User: How can a nanobody grip a largely helical surface where greasy side chains lie among acidic and polar ones? The target is the Mu-like prophage protein gpG from Moraxella.

Target: MTQITIDISNDLPLLQDNVETLTEKLGDLTPLMQAIGSLLEGSTRQRFLDKKAPDSTSWANLMPSTQTQKGNNNILVKSGDLISSITNHADKYSVTVGTPETYGVYHQFGTDKMTARPFLGLSDDDKEEIYELINEILMDD

Starting nanobody: QVQLVESGGGLVQAGGSLRLSCAASGFTFRIFIIYWYRQAPGKEREWVAAIWAVGGKTEYADSVKGRFTISRDNAKNTVYLQMNSLKPEDTAVYYCYVNRDGDYWGQGTQVTVSA

Folding the sequences together gives this model.
């Protein structure tokens, strides 16, 4: 399983600072964490459409300029399986986003013969969208 | 208890328009991304459009970009798909979908576009 885990105490300080208020409005944090999981799945899938890493670096800029393309073409065809396999699981204080596909580790980290094409990560855009969601809940009556 | 109910499908001539609705209940609708998918006979279910909870962000499959518009009304817990310039290739059952610690699908609404 290739995955990332986002923990509110380490990764989302705005959420951590407002736990009591958010819990009062929602009953518990699990629905919010589930919504964050869904958001991160969406942004992860979008990275395949955009062909960009979580830090916004283009996958084209990560390719070696002198490498042959034969192996890369076969690997790109398998990206459809990765996109369809992206899933999340959330509990009260964390959310995990990942893929059970074995190719995921090679896509994310690369190999000696294949340049990494990262897709899993908590980007600055992801944090901004999560904080907008949190602020919407906090401002709701 | 998550429930999604699509409506608004029907028979329309090519070039025409339809507006689909998806009424949601049993979850905190306004904080989730909502998706439209479709499935043509003999084909796999394919993604059509998505609308984010905040900021009005929308995304579309290339095949419908410029013709379809997804929107939401959080006060009514409803997502819409406005479909313009319809083609026979758009003939399918249309489903709304949410991922909330699992996959939740509506029952679907049939759209048929005649030549």
């Amino acid at each position: 399983m290739t995955q990332i885990t986002i923990d509110i105490s380490n990764d989302l300080p705005l959420l951590q600072d407002n736990v009591e208020t958010l819990t009062e409005k929602l009953g518990d944090l699990t629905p919010l964490m589930q919504a964050i999981g869904s958001l991160l799945e969406g942004s992860t899938r979008q990275r395949f459409l955009d062909k960009k890493a979580p830090d916004s670096t283009s996958w084209a800029n990560l390719m070696p300029s002198t490498q042959t393309q034969k192996g890369n073409n076969n690997i790109l065809v398998k990206s459809g399986d990765l996109i369809s396999s992206i899933t999340n699981h959330a509990d009260k204080y964390s959310v995990t986003v990942g893929t059970p596909e074995t190719y995921g580790v090679y896509h994310q980290f690369g190999t000696d013969k294949m340049t990494a094409r990262p897709f899993l990560g908590l980007s600055d855009d992801d944090k901004e969208e999560i904080y907008e969601l949190i602020n919407e809940i906090l401002m709701d009556d | 208890q998550v429930q999604l109910v699509e409506s608004g499908g029907g028979l329309v001539q090519a070039g025409g328009s339809l507006r689909l609705s998806c009424a949601a209940s049993g979850f905190t609708f306004r904080i989730f991304i909502i998706y439209w998918y479709r499935q043509a006979p003999g084909k796999e279910r394919e993604w059509v459009a998505a609308i984010w909870a905040v900021g009005g962000k929308t995304e579309y499959a290339d095949s419908v970009k410029g013709r379809f518009t997804i929107s939401r009304d959080n006060a009514k817990n409803t997502v819409y798909l406005q479909m313009n310039s319809l083609k026979p290739e758009d003939t399918a059952v249309y489903y709304c979908y949410v991922n909330r610690d699992g996959d939740y699908w509506g029952q679907g609404t049939q759209v048929t576009v005649s030549a």

Advisor: Its binding loops, the CDRs, must cover nonpolar surface without depriving nearby charges of water or partners. The starting design has no reliable pose. All structures and binding effects here come from computation, not measurement. Numbering is sequential along each chain, and each design is built on and compared with the reference, the best so far.

User: What do V54L in CDR2 and R100S in CDR3 do?

Advisor: They are predicted to be tolerated, leaving the rank about level. Neither version docks convincingly, so there are no contacts to interpret. The start remains the reference.

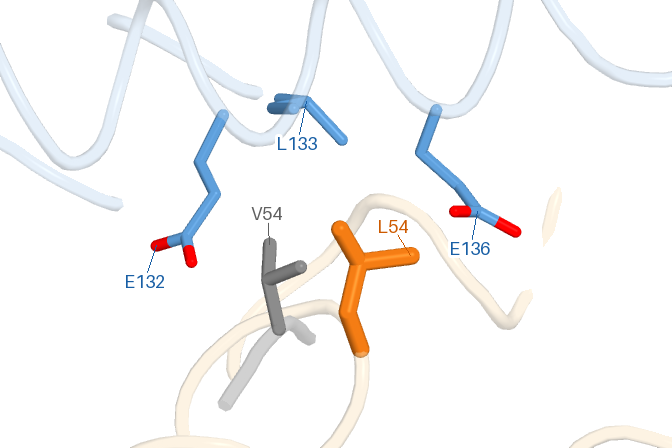
V54L near target Glu132, Leu133 and Glu136, with the old side chain gray, the new one orange and target residues blue. Throughout, dashed lines are the polar contacts of just the one model drawn; the text follows the consensus of the predictions, so the two can differ.

User: And I31L, W52Y and D101N, one in each CDR?

Advisor: This design ranks higher and becomes the reference. A credible pose appears: binder Leu31 rests against target Pro31 and Ile137, while Tyr52 lies against target Glu129. Binder Asn101 meets target Gln34 and hydrogen-bonds to the Ala90 backbone. Removing a negative charge may suit this acidic target, but no edit can be credited alone.

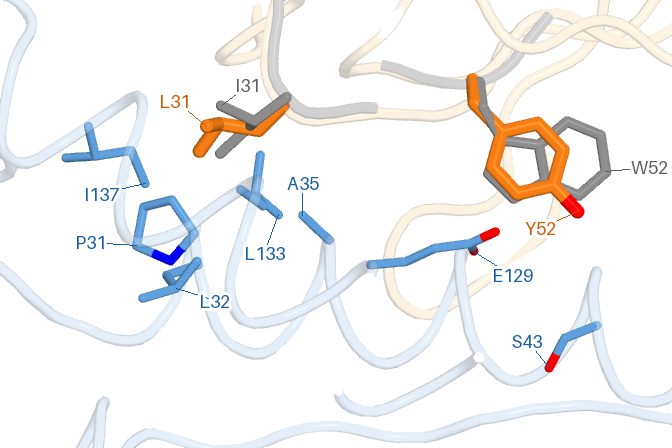
I31L and W52Y, with target Pro31, Ala35, Glu129 and Ile137.

User: What about Y35H in CDR1 with Y52F?

Advisor: They are predicted to be severely damaging, and both are dropped. The pose becomes uncertain. Binder Tyr35 only grazes target Ser38 and Gly42 in the reference, while phenylalanine at 52 removes a hydroxyl near target Glu129. Either tyrosine could matter.

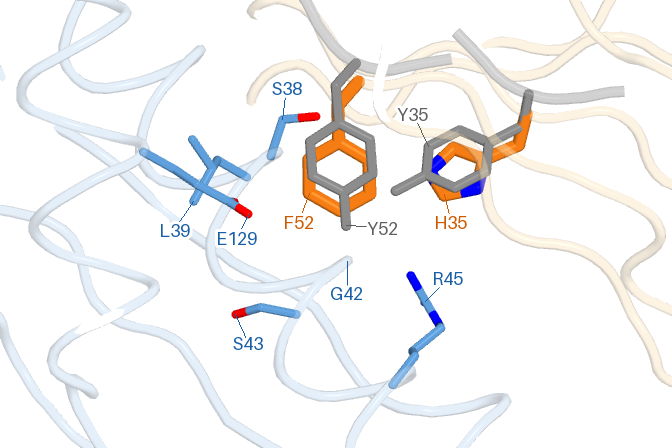
Y52F and Y35H, with target Ser38, Gly42 and Glu129.

User: Suppose we take L31R, V54A and N101S?

Advisor: The design ranks far lower, with no dependable pose, so the reference stands. Arginine brings charge to a nonpolar contact, and serine may not reach target Ala90. Alanine probably cannot cover target Glu132, Leu133 and Glu136 as binder Val54 does.

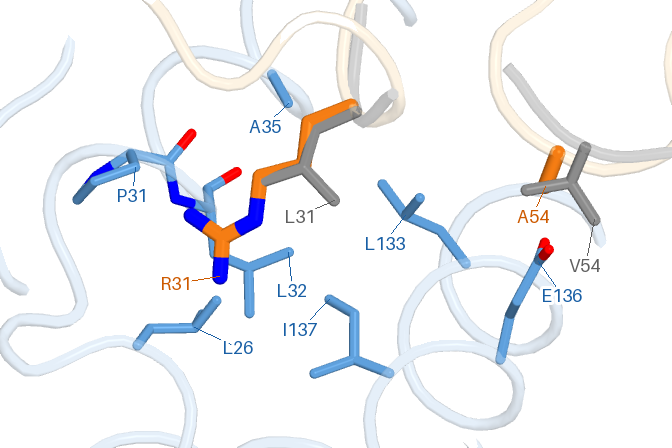
L31R and V54A laid onto the earlier pose, with target Pro31, Leu133 and Ile137.

User: How do L31D, E59L in CDR2 and R100F fare?

Advisor: The modelled interaction gets much weaker, and none is kept. No pose is trustworthy. The edits replace binder Glu59, which touches target Gln46, and Arg100, which hydrogen-bonds to target Gln34. Both charges tried at binder position 31 accompany a collapse, suggesting a nonpolar preference, though neither comes alone.

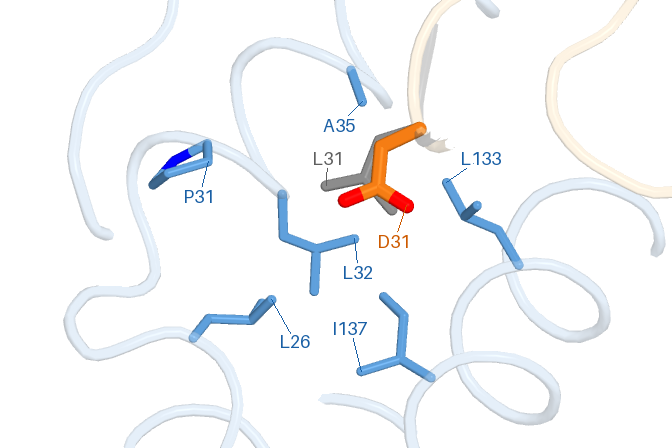
L31D laid onto the earlier pose, with target Pro31, Leu32 and Ile137.

User: And R30K with F32I, both in CDR1?

Advisor: That pair is far inferior by the score and is discarded. The docking turns unreliable. Lysine keeps the charge but may not reproduce binder Arg30's salt bridge to target Asp140. Isoleucine lacks the flat ring that binder Phe32 spreads over target Gln34, Ala35 and Ser38.

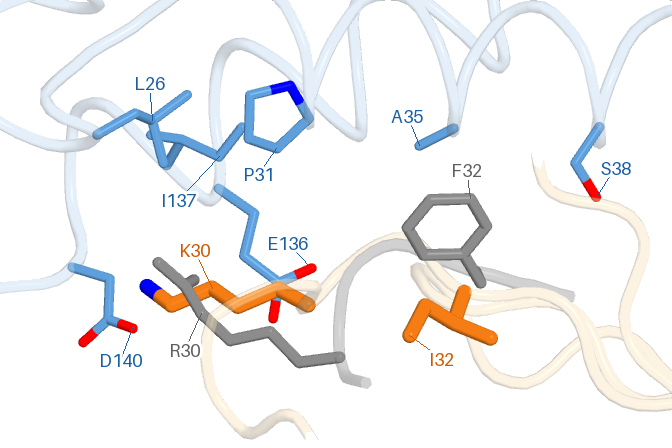
F32I and R30K laid onto the earlier pose, with target Ala35, Ser38 and Asp140.

User: What comes of T28I in CDR1 and N99S in CDR3?

Advisor: They are predicted to be advantageous, and both enter the reference. Binder Ile28 sits against target Pro31, which threonine only brushes. Binder Ser99 keeps the hydrogen bonds to target Ser38 and Glu41 but loses one to Asn88 in this model. Fuller nonpolar contact is a plausible source of the gain.

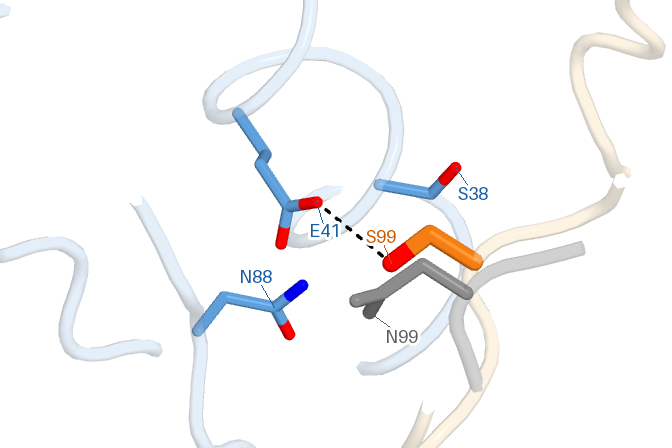
N99S, with target Ser38, Glu41 and Asn88.

User: What about V54L again, with D103E in CDR3?

Advisor: The modelled interaction gets stronger, so both carry forward. Binder Leu54 covers the same target residues as valine. Binder Asp103 lies near the like-charged target Glu41, whereas Glu103 makes no lasting contact, perhaps easing repulsion. Binder Arg30 also gains a salt bridge to target Glu136, although Lys57 loses its own to target Glu129.

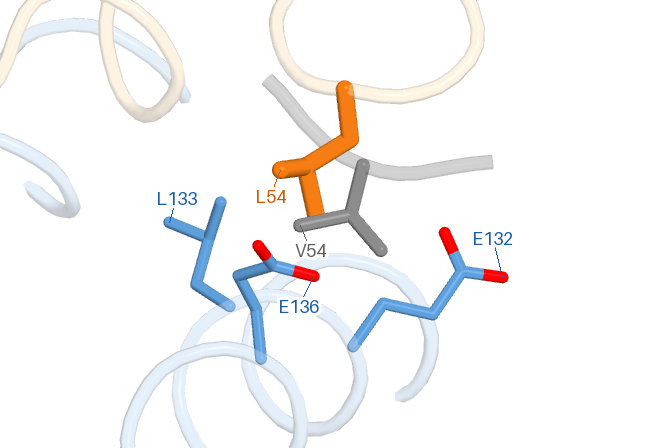
V54L, with target Glu132, Leu133 and Glu136.

User: How about I33L in CDR1, Y52H and N101H?

Advisor: This design ranks much lower and is set aside. Binder residue 33 loses its backbone hydrogen bond to target Ser38. Binder His52 trades a hydrogen bond with the target Gly42 backbone for one with Glu129. Binder His101 only skims target Gln34 and His89, giving up the bond to Ala90, possibly because its ring fits poorly.

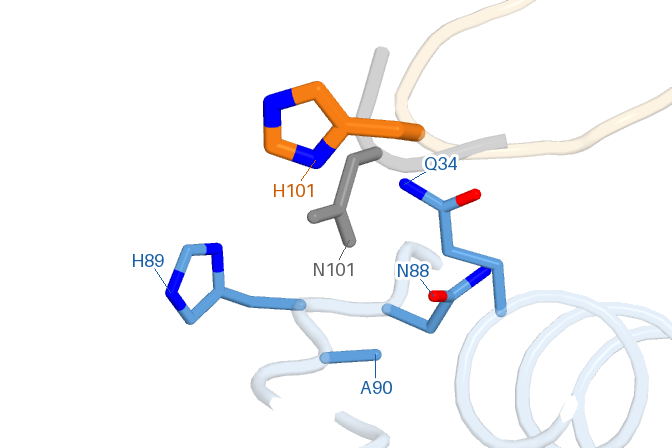
N101H, with target Gln34, His89 and Ala90.

User: And Y35M with L54F?

Advisor: They are inferior by the score, so the reference holds. Binder Met35 loses tyrosine's light touch on target Gly42 and Arg45. Binder Phe54 keeps target Leu133 and Glu136 but leaves Glu132, and Arg30's bridge to target Glu136 disappears. These shifts do not single out a cause.

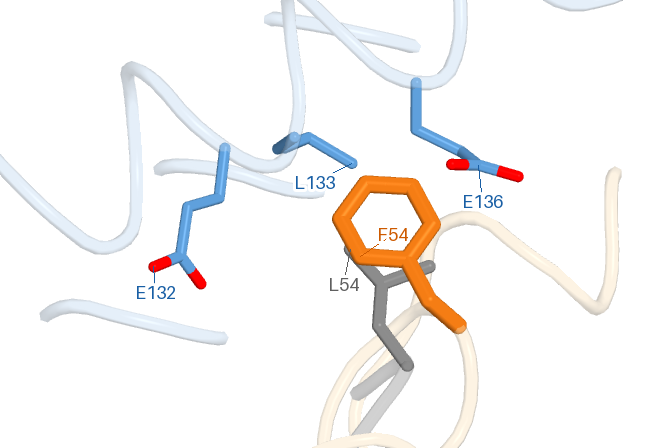
L54F, with target Glu132, Leu133 and Glu136.

User: What if Y52H comes with K57R, also in CDR2?

Advisor: The pair is predicted to be tolerated, with no clear gain, and is not adopted. Binder His52 hydrogen-bonds to target Glu129 and Arg57 forms a salt bridge with it, perhaps offsetting lost bonds to target Gly42 and Gln46. This hints that histidine's earlier setback owes more to I33L or N101H.

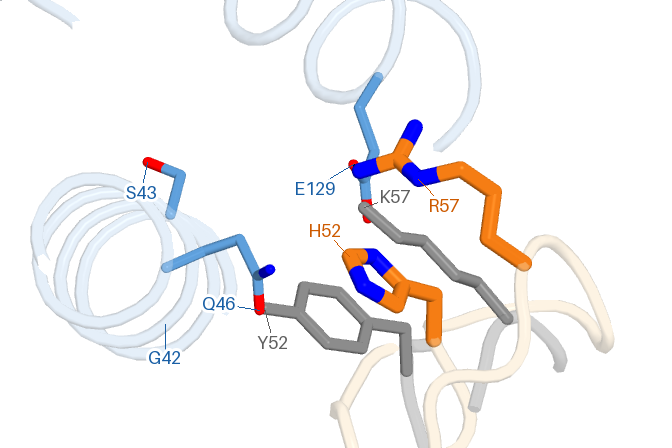
Y52H and K57R, with target Gly42, Gln46 and Glu129.

User: What do R30Y, L54K and S99K give?

Advisor: A far lower rank, leaving the reference unchanged. No convincing pose remains. Tyrosine cannot replace binder Arg30's salt bridges, and Lys54 brings charge toward target Leu133. Lysine may also be too long where binder Ser99 now bonds to target Glu41 and Asn88. Nearby acids apparently do not guarantee lysine a welcome.

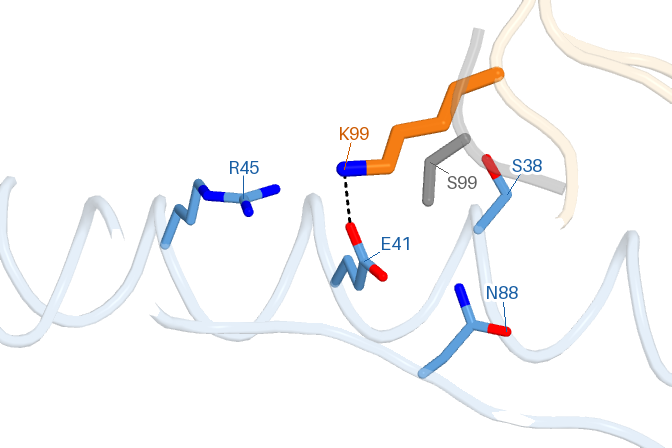
S99K, with target Ser38, Glu41 and Asn88.

User: And the reversions L54V and S99N?

Advisor: They are predicted to be very damaging and are not kept. The pose becomes doubtful, although binder Val54 and Asn99 coexist in an earlier docked reference. The contacts do not explain this; their effect may depend on the other edits.

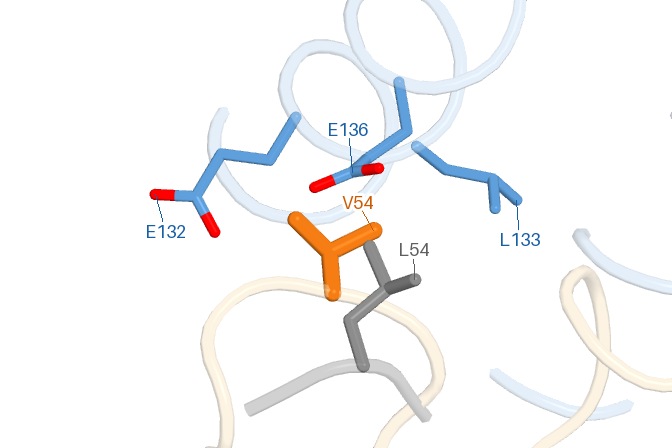
L54V, with target Glu132, Leu133 and Glu136.

User: What about L54F paired with R100I?

Advisor: This design is superior by the score and becomes the reference. Binder Phe54 spans target Leu133, Glu136, Ile137 and Asp140, while Ile100 rests on target Gln34 without arginine's hydrogen bond. Binder Ile28 and Leu31 regain target Pro31, though Arg30 lets go of target Glu136. Broader nonpolar coverage may help, but L54F ranks lower alongside Y35M, so its companions evidently matter.

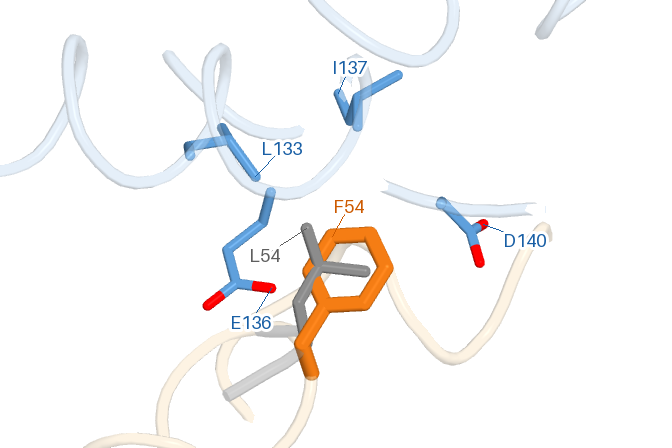
L54F, with the old binder laid onto the new pose, beside target Leu133, Glu136, Ile137 and Asp140.

User: And Y35E with Y97D in CDR3?

Advisor: The modelled interaction gets weaker, and neither is retained. Binder Glu35 gains a salt bridge to target Arg45, but Asp97 loses tyrosine's hydrogen bond to target Glu41. One new ion pair may not repay the loss of two aromatic rings and the added charge near Glu41.

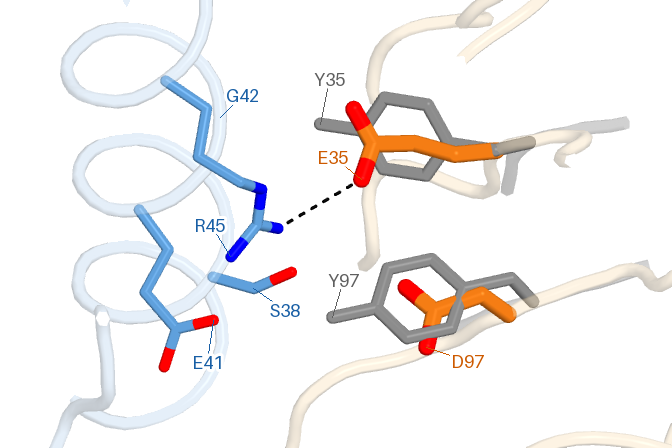
Y35E and Y97D, with target Glu41, Gly42 and Arg45.

User: Which design is best overall?

Advisor: The one carrying T28I, I31L, W52Y, V54F, N99S, R100I, D101N and D103E. It ranks far above the start, and its predicted interface is confident.

Its sequence: QVQLVESGGGLVQAGGSLRLSCAASGFIFRLFIIYWYRQAPGKEREWVAAIYAFGGKTEYADSVKGRFTISRDNAKNTVYLQMNSLKPEDTAVYYCYVSINGEYWGQGTQVTVSA

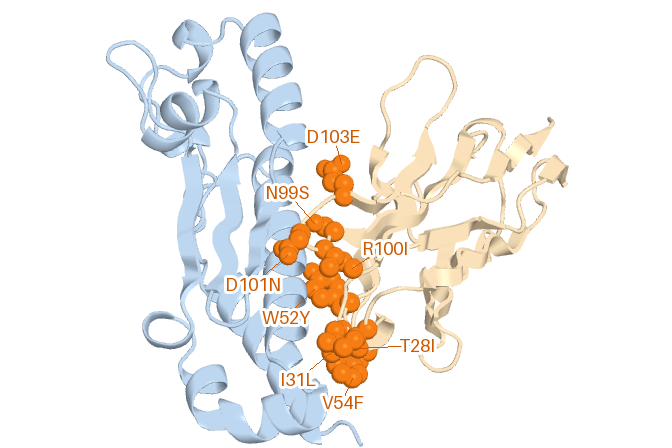
The whole final complex, with the target pale blue, the binder pale orange and side chains that differ from the start as orange spheres.

User: So what does this target want?

Advisor: The predictions favor nonpolar binder side chains on its helices: Ile28 and Leu31 on target Pro31, Phe32 over target Ala35, Ile33 on target Leu39, Phe54 across target Leu133 and Ile137, and Ile100 against target Gln34.

They also favor well-placed polar partners. Binder Arg30, Lys57 and Glu103 pair with target Asp140, Glu129 and Arg45, respectively. Binder Tyr97 and the compact Ser99 hydrogen-bond to target Glu41, Asn101 bonds to the target Ala90 backbone, and Tyr52 rests on target Glu129.

They disfavor charge at binder positions 31 and 54, a long side chain at 99, and replacing Arg30, Phe32, Tyr35, Tyr97 or Asn101. Since the edits come in groups, each preference remains an inference.